Q: The target is a DUF3263 domain-containing protein from Rhodococcus: MDLHEKDMLAFARTWQPYGGNDDQILPEFGISEPTFYQRVLALLARPRTVGLGDEERKALITFCMAKLREYGYPQRDRPGMTRQRAIRHS

The starting binder is a nanobody: EVQLVESGGGLVQPGGSLTLSCAASGSISRNDYMAWYRQAPGKKRELVAGIAGGDITDYADSVKGRFTISRDNAKNSVYLQMNSLRAEDTAVYYCAVMDLETDLFIHWGQGTLVTVSS

Computed backbone of the complex, before any changes:
Amino acid sequence: MDLHEKDMLAFARTWQPYGGNDDQILPEFGISEPTFYQRVLALLARPRTVGLGDEERKALITFCMAKLREYGYPQRDRPGMTRQRAIRHS
Amino acid sequence: EVQLVESGGGLVQPGGSLTLSCAASGSISRNDYMAWYRQAPGKKRELVAGIAGGDITDYADSVKGRFTISRDNAKNSVYLQMNSLRAEDTAVYYCAVMDLETDLFIHWGQGTLVTVSS
Repeated sequence: MDLHEKDMLAFARTWQPYGGNDDQILPEFGISEPTFYQRVLALLARPRTVGLGDEERKALITFCMAKLREYGYPQRDRPGMTRQRAIRHS
Repeated sequence: EVQLVESGGGLVQPGGSLTLSCAASGSISRNDYMAWYRQAPGKKRELVAGIAGGDITDYADSVKGRFTISRDNAKNSVYLQMNSLRAEDTAVYYCAVMDLETDLFIHWGQGTLVTVSS
């Protein structure tokens, strides 16, 4: 897990008990809320690589899934439509 | 290049049960987020249930206690057991996968129709 990924995970851990701090995601990371929570969920899906206790990891996964449920995930369009790629490096 | 094939939709009476299946082909991680969404006519597509690494699940409030999501990593498949079905569960159900390893895009199946009618 690189430093950028560590920073995103740390942000999620800090703000999860308060329901998140979503207004600061774009200023801090240059990405949208759905993209942020998708990336944190990806990090949490690697249980040994994140170094979290099982209960905190489960709570964060649940939190990210709930956020993605709220915001929606960037979607591929139905057949015949073109979708812009999500910004992955800003 | 993930391809998703849904099955198990059909006509069922209120109070009945139905099992939806979705088989994924191509490279898919056991840790990927897999989910069922649904869309009723004139309504926005909504999450029904999701399952993530470690088999952690999430459910829409309207289906909690009635629906169960599960996955079989050996078959690259995700399932939705639907019990105590109601008329408002009538919708096209879509299997979805979030590609956690490469593109960050969700992949959708073509959908399977569930009709709950007396």

A: Every structure and effect described here is predicted, and none is measured.

Q: Numbering each chain sequentially, what does Leu104Trp do in the binder's CDR3 loop?

A: Leu104 rests against target Gln38 and forms a backbone hydrogen bond with it. The candidate is predicted to bind about equally well, so leucine stays. The pose shifts, tryptophan meets target Pro79 instead, and binder Asp58 gains packing against target Arg69, perhaps offsetting what is lost.

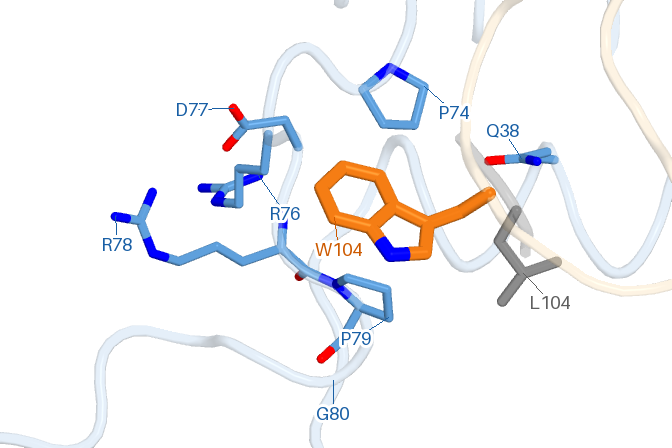
Leu104Trp near target Gln38 and Pro79, with the old side chain gray, the new one orange and target residues blue. Here and below, any dashes link polar atoms that lie close in one sampled model; the text follows the consensus of the predictions, so the two can differ.

Q: What about Leu104Gly?

A: This removes the side chain lying against target Gln38. It is predicted to strengthen binding and becomes the best design so far. The backbone hydrogen bond survives in a shifted pose, so glycine's flexibility may help the loop settle.

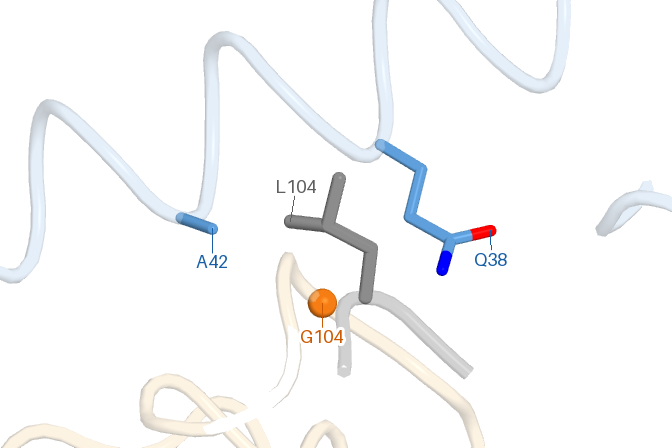
Leu104Gly beside target Gln38 and Ala42, with the old binder laid onto the new pose.

Q: With Gly104 in place, how does Tyr33Ile fare in CDR1?

A: Tyr33 contacts target Leu41 and Met65. The candidate is predicted to bind worse and is dropped. As the pose shifts, isoleucine trades target Met65 for Tyr73, and binder Met98 loses target Gln38 and Leu41. The ring may help seat neighboring residues.

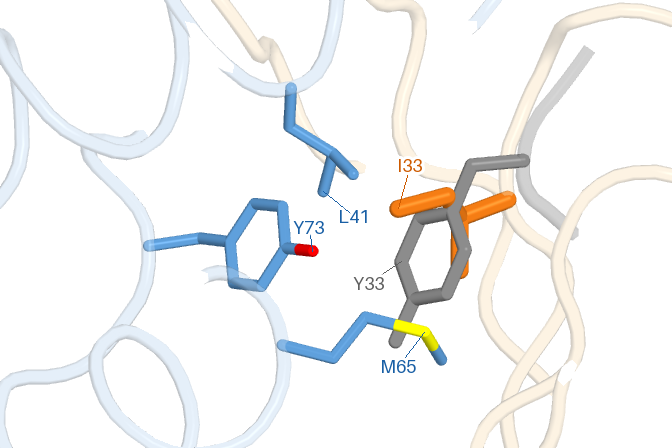
Tyr33Ile among target Leu41, Met65 and Tyr73.

Q: And Ile56Glu, in CDR2?

A: Ile56 lies against Lys58 and Ile61 on a target helix. The substitution is predicted to weaken binding greatly, so isoleucine stays. No reliable pose emerges. Despite the nearby lysine, a charge probably suits this spot poorly, since Ile61 and the lysine's carbon chain offer a nonpolar surface.

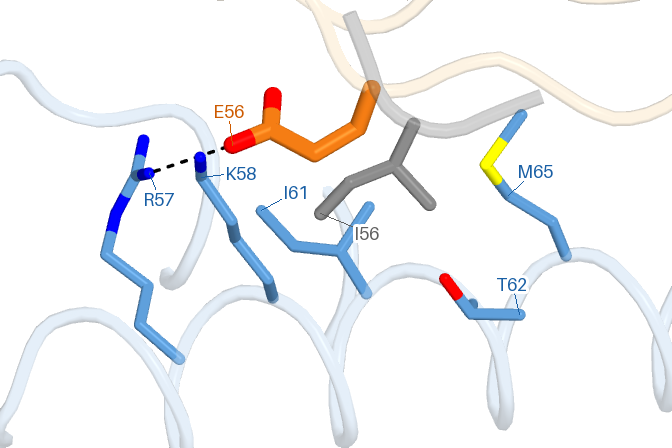
Ile56Glu near target Lys58, Ile61 and Thr62.

Q: What happens with Asn31Ser + Tyr33Met?

A: In CDR1, Asn31 touches target Ala45, while Tyr33 covers target Leu41 and Met65. The pair is predicted to bind more weakly, and neither is kept. Serine only grazes Ala45, while methionine retains both of tyrosine's partners. A flexible chain may replace a ring poorly, but the two effects cannot be separated.

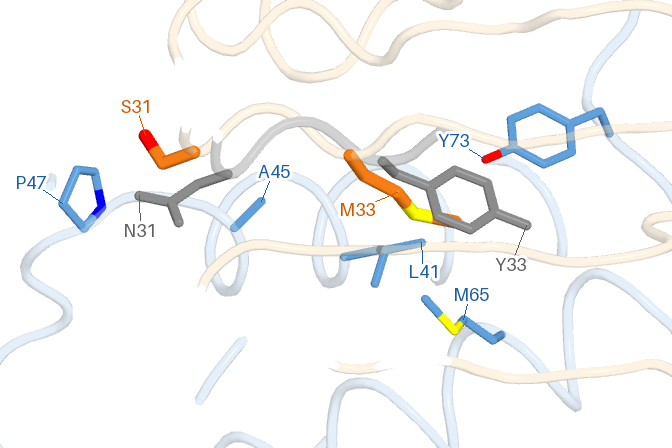
Asn31Ser + Tyr33Met with target Leu41, Ala45 and Met65.

Q: What does Asp58Phe do in CDR2?

A: Binder Asp58 sits against target Met65 and Arg69, forming a salt bridge with the arginine. This candidate is predicted to bind far worse and is set aside. It cannot be placed with confidence, plausibly because phenylalanine cannot pair with the arginine's positive charge as aspartate does.

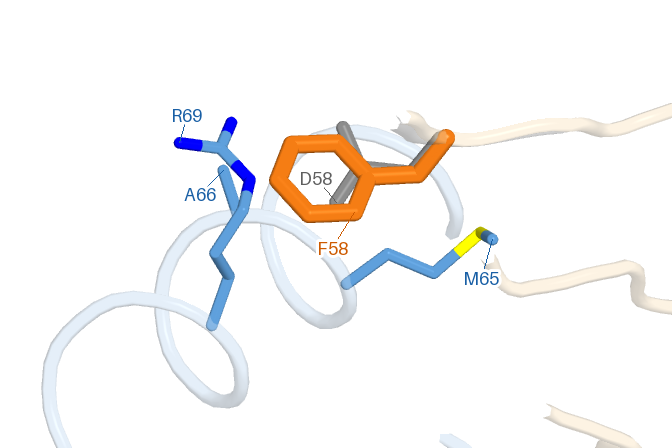
Asp58Phe laid onto the earlier design's pose, near target Met65 and Arg69.

Q: How about Ile56Val?

A: This shortens the side chain touching target Lys58 and Ile61. Predicted binding is essentially unchanged, and Ile56 remains. Valine keeps both partners and adds target Thr62 and Met65, while binder Phe105 picks up target Asp77 and Arg78. Either branched hydrophobic residue seems to fit, and extra contacts need not bring a gain.

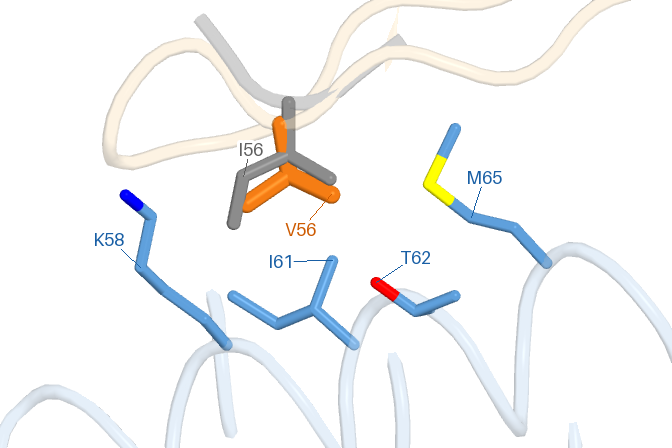
Ile56Val with target Lys58, Ile61, Thr62 and Met65.

Q: What comes of Met98Leu in CDR3?

A: Met98 nestles against target Gln38, Leu41 and Ala42. The candidate is predicted to bind about as tightly and is not adopted. Leucine keeps Gln38 and Leu41, suggesting that a similarly sized nonpolar chain does much the same job.

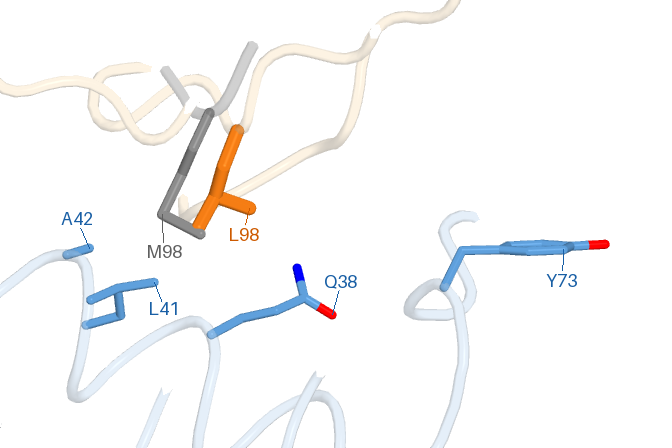
Met98Leu beside target Gln38, Leu41 and Ala42.

Q: And Tyr33Val?

A: The ring against target Leu41 and Met65 gives way to a small branched group. That is predicted to diminish binding, so tyrosine stays. In a shifted pose, valine only brushes target Leu41 and Tyr73, though binder Phe105 gains target Asp77. Valine is probably too short to fill the space.

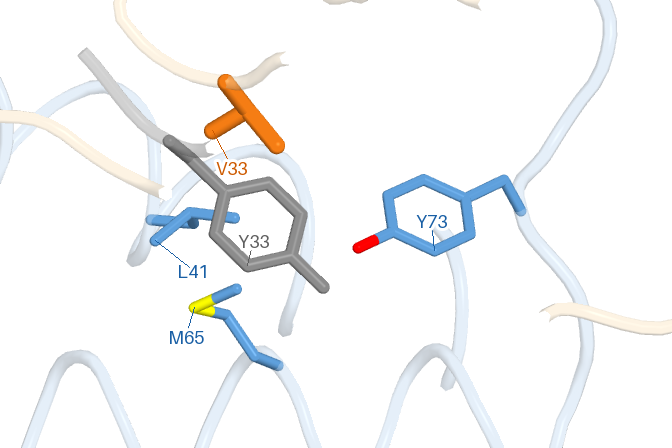
Tyr33Val among target Leu41, Met65 and Tyr73.

Q: How does Met98Tyr fare?

A: It replaces the methionine touching target Gln38, Leu41 and Ala42. The candidate is predicted to bind much more weakly and is discarded. There is no dependable pose to inspect, but a bulky ring with a polar tip may not fit where methionine and leucine do.

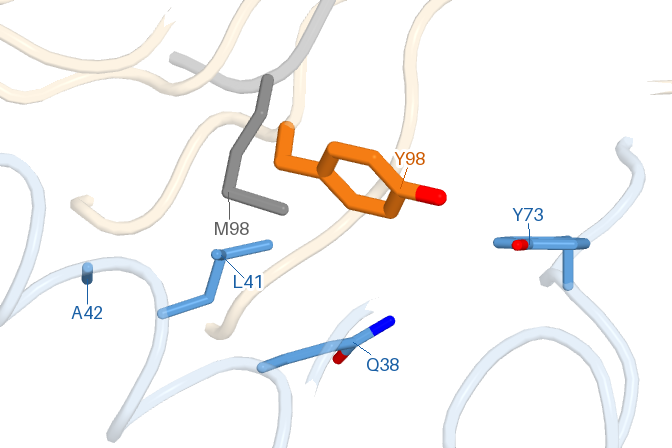
Met98Tyr near target Gln38, Leu41, Ala42 and Tyr73.

Q: What about Asp58Ser?

A: A small neutral residue replaces the aspartate that touches target Met65 and pairs with target Arg69. This is predicted to weaken binding sharply, so Asp58 stays. The binder's placement becomes uncertain. With serine and phenylalanine faring alike, lost charge is a likelier cause than size.

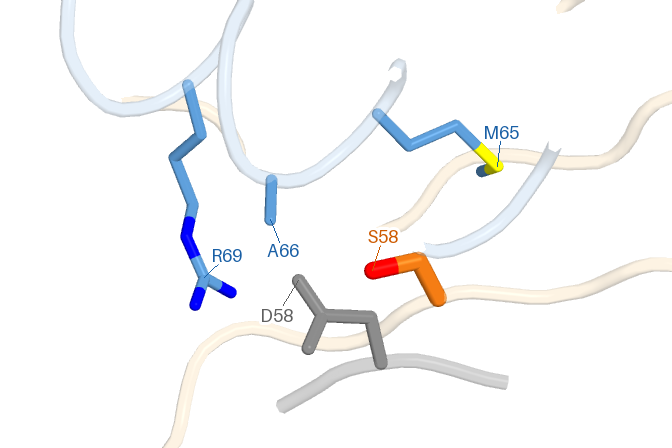
Asp58Ser beside target Met65, Ala66 and Arg69.

Q: What does the neighboring Thr57His do?

A: Thr57, in CDR2, makes only glancing contact with target Met65. The candidate is predicted to bind far worse and is not kept. It has no trustworthy pose, and so slight a contact does not explain the loss. Threonine might support the backbone between binder Ile56 and Asp58.

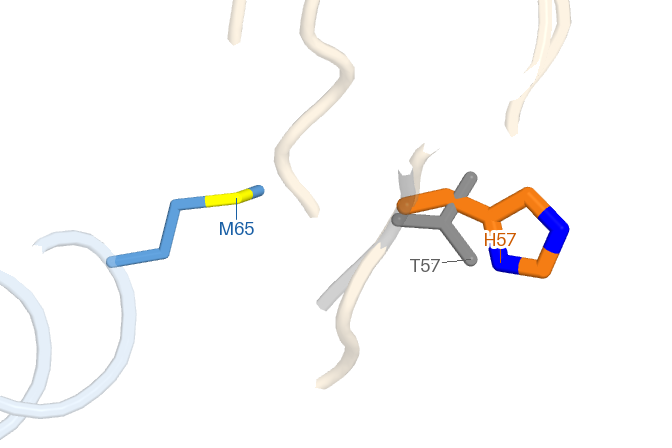
Thr57His laid onto the earlier design's pose, near target Met65.

Q: And Phe105Tyr, in CDR3?

A: Phe105 just skims target Gln38. The substitution is predicted to boost binding and joins Gly104 in the best design so far. Tyrosine touches Gln38 just as lightly, so the contacts leave the gain unexplained. Its hydroxyl may suit polar surroundings.

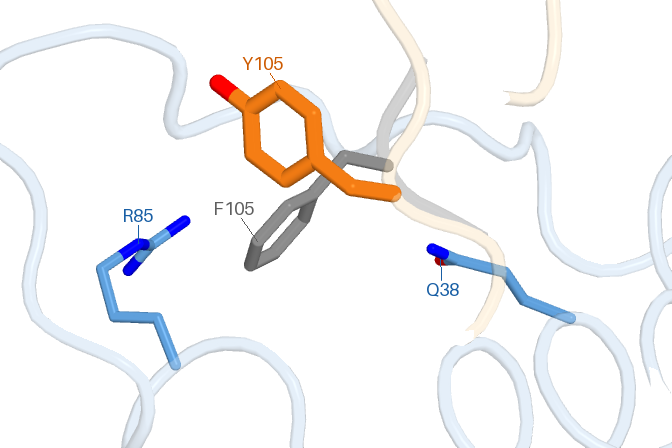
Phe105Tyr with target Gln38 and Arg85.

Q: On that background, what happens with Arg30Ile + Ile106Thr?

A: Arg30 in CDR1 lightly touches target Ala45, Arg46 and Pro47, while Ile106 in CDR3 leans on target Gln38 and Pro74. Together the substitutions are predicted to diminish binding greatly, and both are dropped. Ile30 has no lasting contact, Thr106 merely grazes target Pro74 and Asp77, and binder Leu100 loses target Ala45. Binder Asp103 no longer sits near the like charge of target Glu5, but lost packing may outweigh that relief. Neither substitution can be blamed alone.

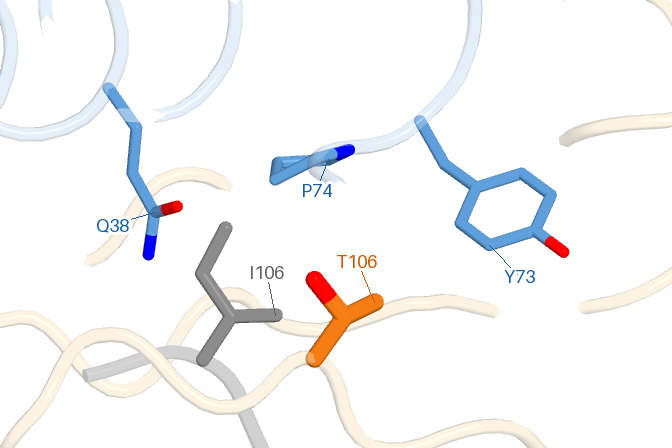
Ile106Thr near target Gln38, Tyr73 and Pro74.

Q: How about Asn31Ser + Thr102Asp?

A: In the best design so far, neither Asn31 in CDR1 nor Thr102 in CDR3 touches the target consistently. The candidate is predicted to bind more tightly, and both substitutions carry forward. Ser31 meets target Ala45, and Asp102 forms a salt bridge with target Arg76.

Binder Asp103 and Gly104 gain backbone hydrogen bonds to target Gln38 and Tyr73, respectively, and Asp103 is no longer close to target Glu5. Binder Tyr33 gains target Tyr73 as binder Tyr37 loses it, and binder Met98 loses target Gln38. The new charge pair is a plausible contributor, but neither substitution can be credited alone.

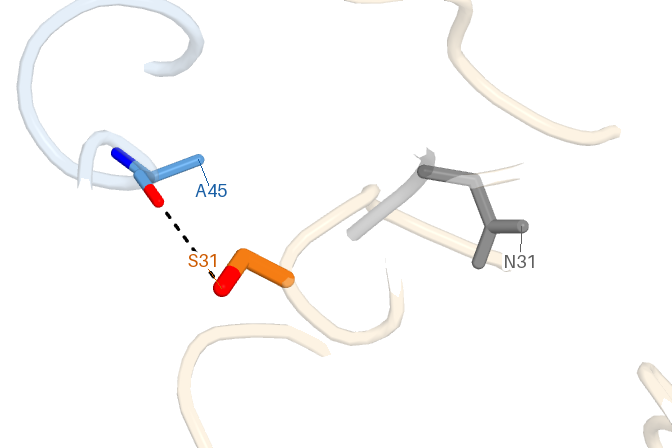
Asn31Ser beside target Ala45, with the old binder laid onto the new pose.

Q: What comes of Asp58Pro + Met98Phe?

A: Binder Asp58 touches target Met65 and Arg69 and forms the salt bridge with the latter, while binder Met98 now rests against target Leu41 and Ala42. The candidate is predicted to bind far more weakly, and neither substitution is kept. In a different pose, Pro58 meets target Thr62, and Phe98 lies against target Leu41, Met65 and Leu68. Losing the salt bridge and adding a bulky ring may both contribute, as earlier candidates at these positions suggest, but their shares cannot be told apart.

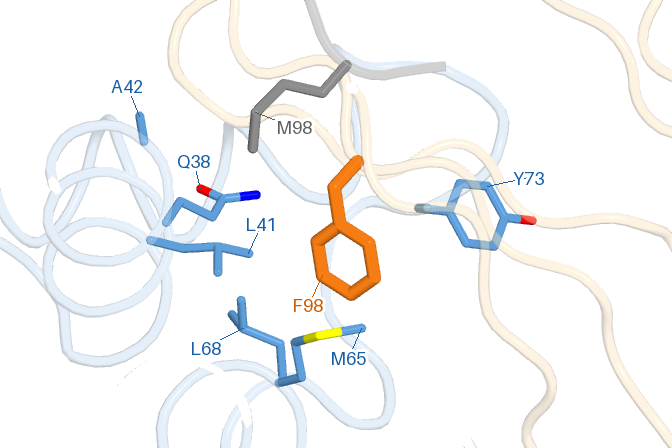
Met98Phe among target Leu41, Ala42, Met65 and Leu68.

Q: Which design does that leave in front?

A: The overall best carries Asn31Ser + Thr102Asp + Leu104Gly + Phe105Tyr: EVQLVESGGGLVQPGGSLTLSCAASGSISRSDYMAWYRQAPGKKRELVAGIAGGDITDYADSVKGRFTISRDNAKNSVYLQMNSLRAEDTAVYYCAVMDLEDDGYIHWGQGTLVTVSS

It is predicted to bind far better than the starting nanobody, with moderate confidence in the modelled interface.

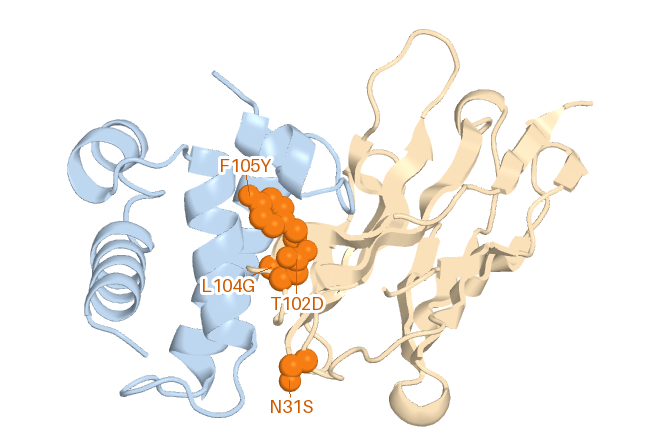
The whole final complex, with the target pale blue, the binder pale orange and side chains that differ from the start as orange spheres.

Q: What does this target want from a binder?

A: The predictions favor a hydrophobic patch flanked by acidic residues that meet target arginines. Binder Asp58 pairs with target Arg69, and binder Asp102, favored together with Ser31, pairs with target Arg76.

Within the patch, they favor tyrosine at binder position 33 against target Leu41, Met65 and Tyr73, isoleucine or valine at 56 against target Lys58 and Ile61, and methionine or leucine at 98 against target Leu41. Binder Leu47, Ala52, Leu100 and Ile106 add nonpolar contacts. In CDR3 they also favor Gly104, which engages through its backbone, and Tyr105, which in the final model lies against target Gln38 and Pro74 through Arg76.

They argue against removing the acid at binder position 58, replacing Tyr33 with a smaller aliphatic residue, or introducing Ile56Glu, Thr57His, Met98Tyr or Arg30Ile + Ile106Thr.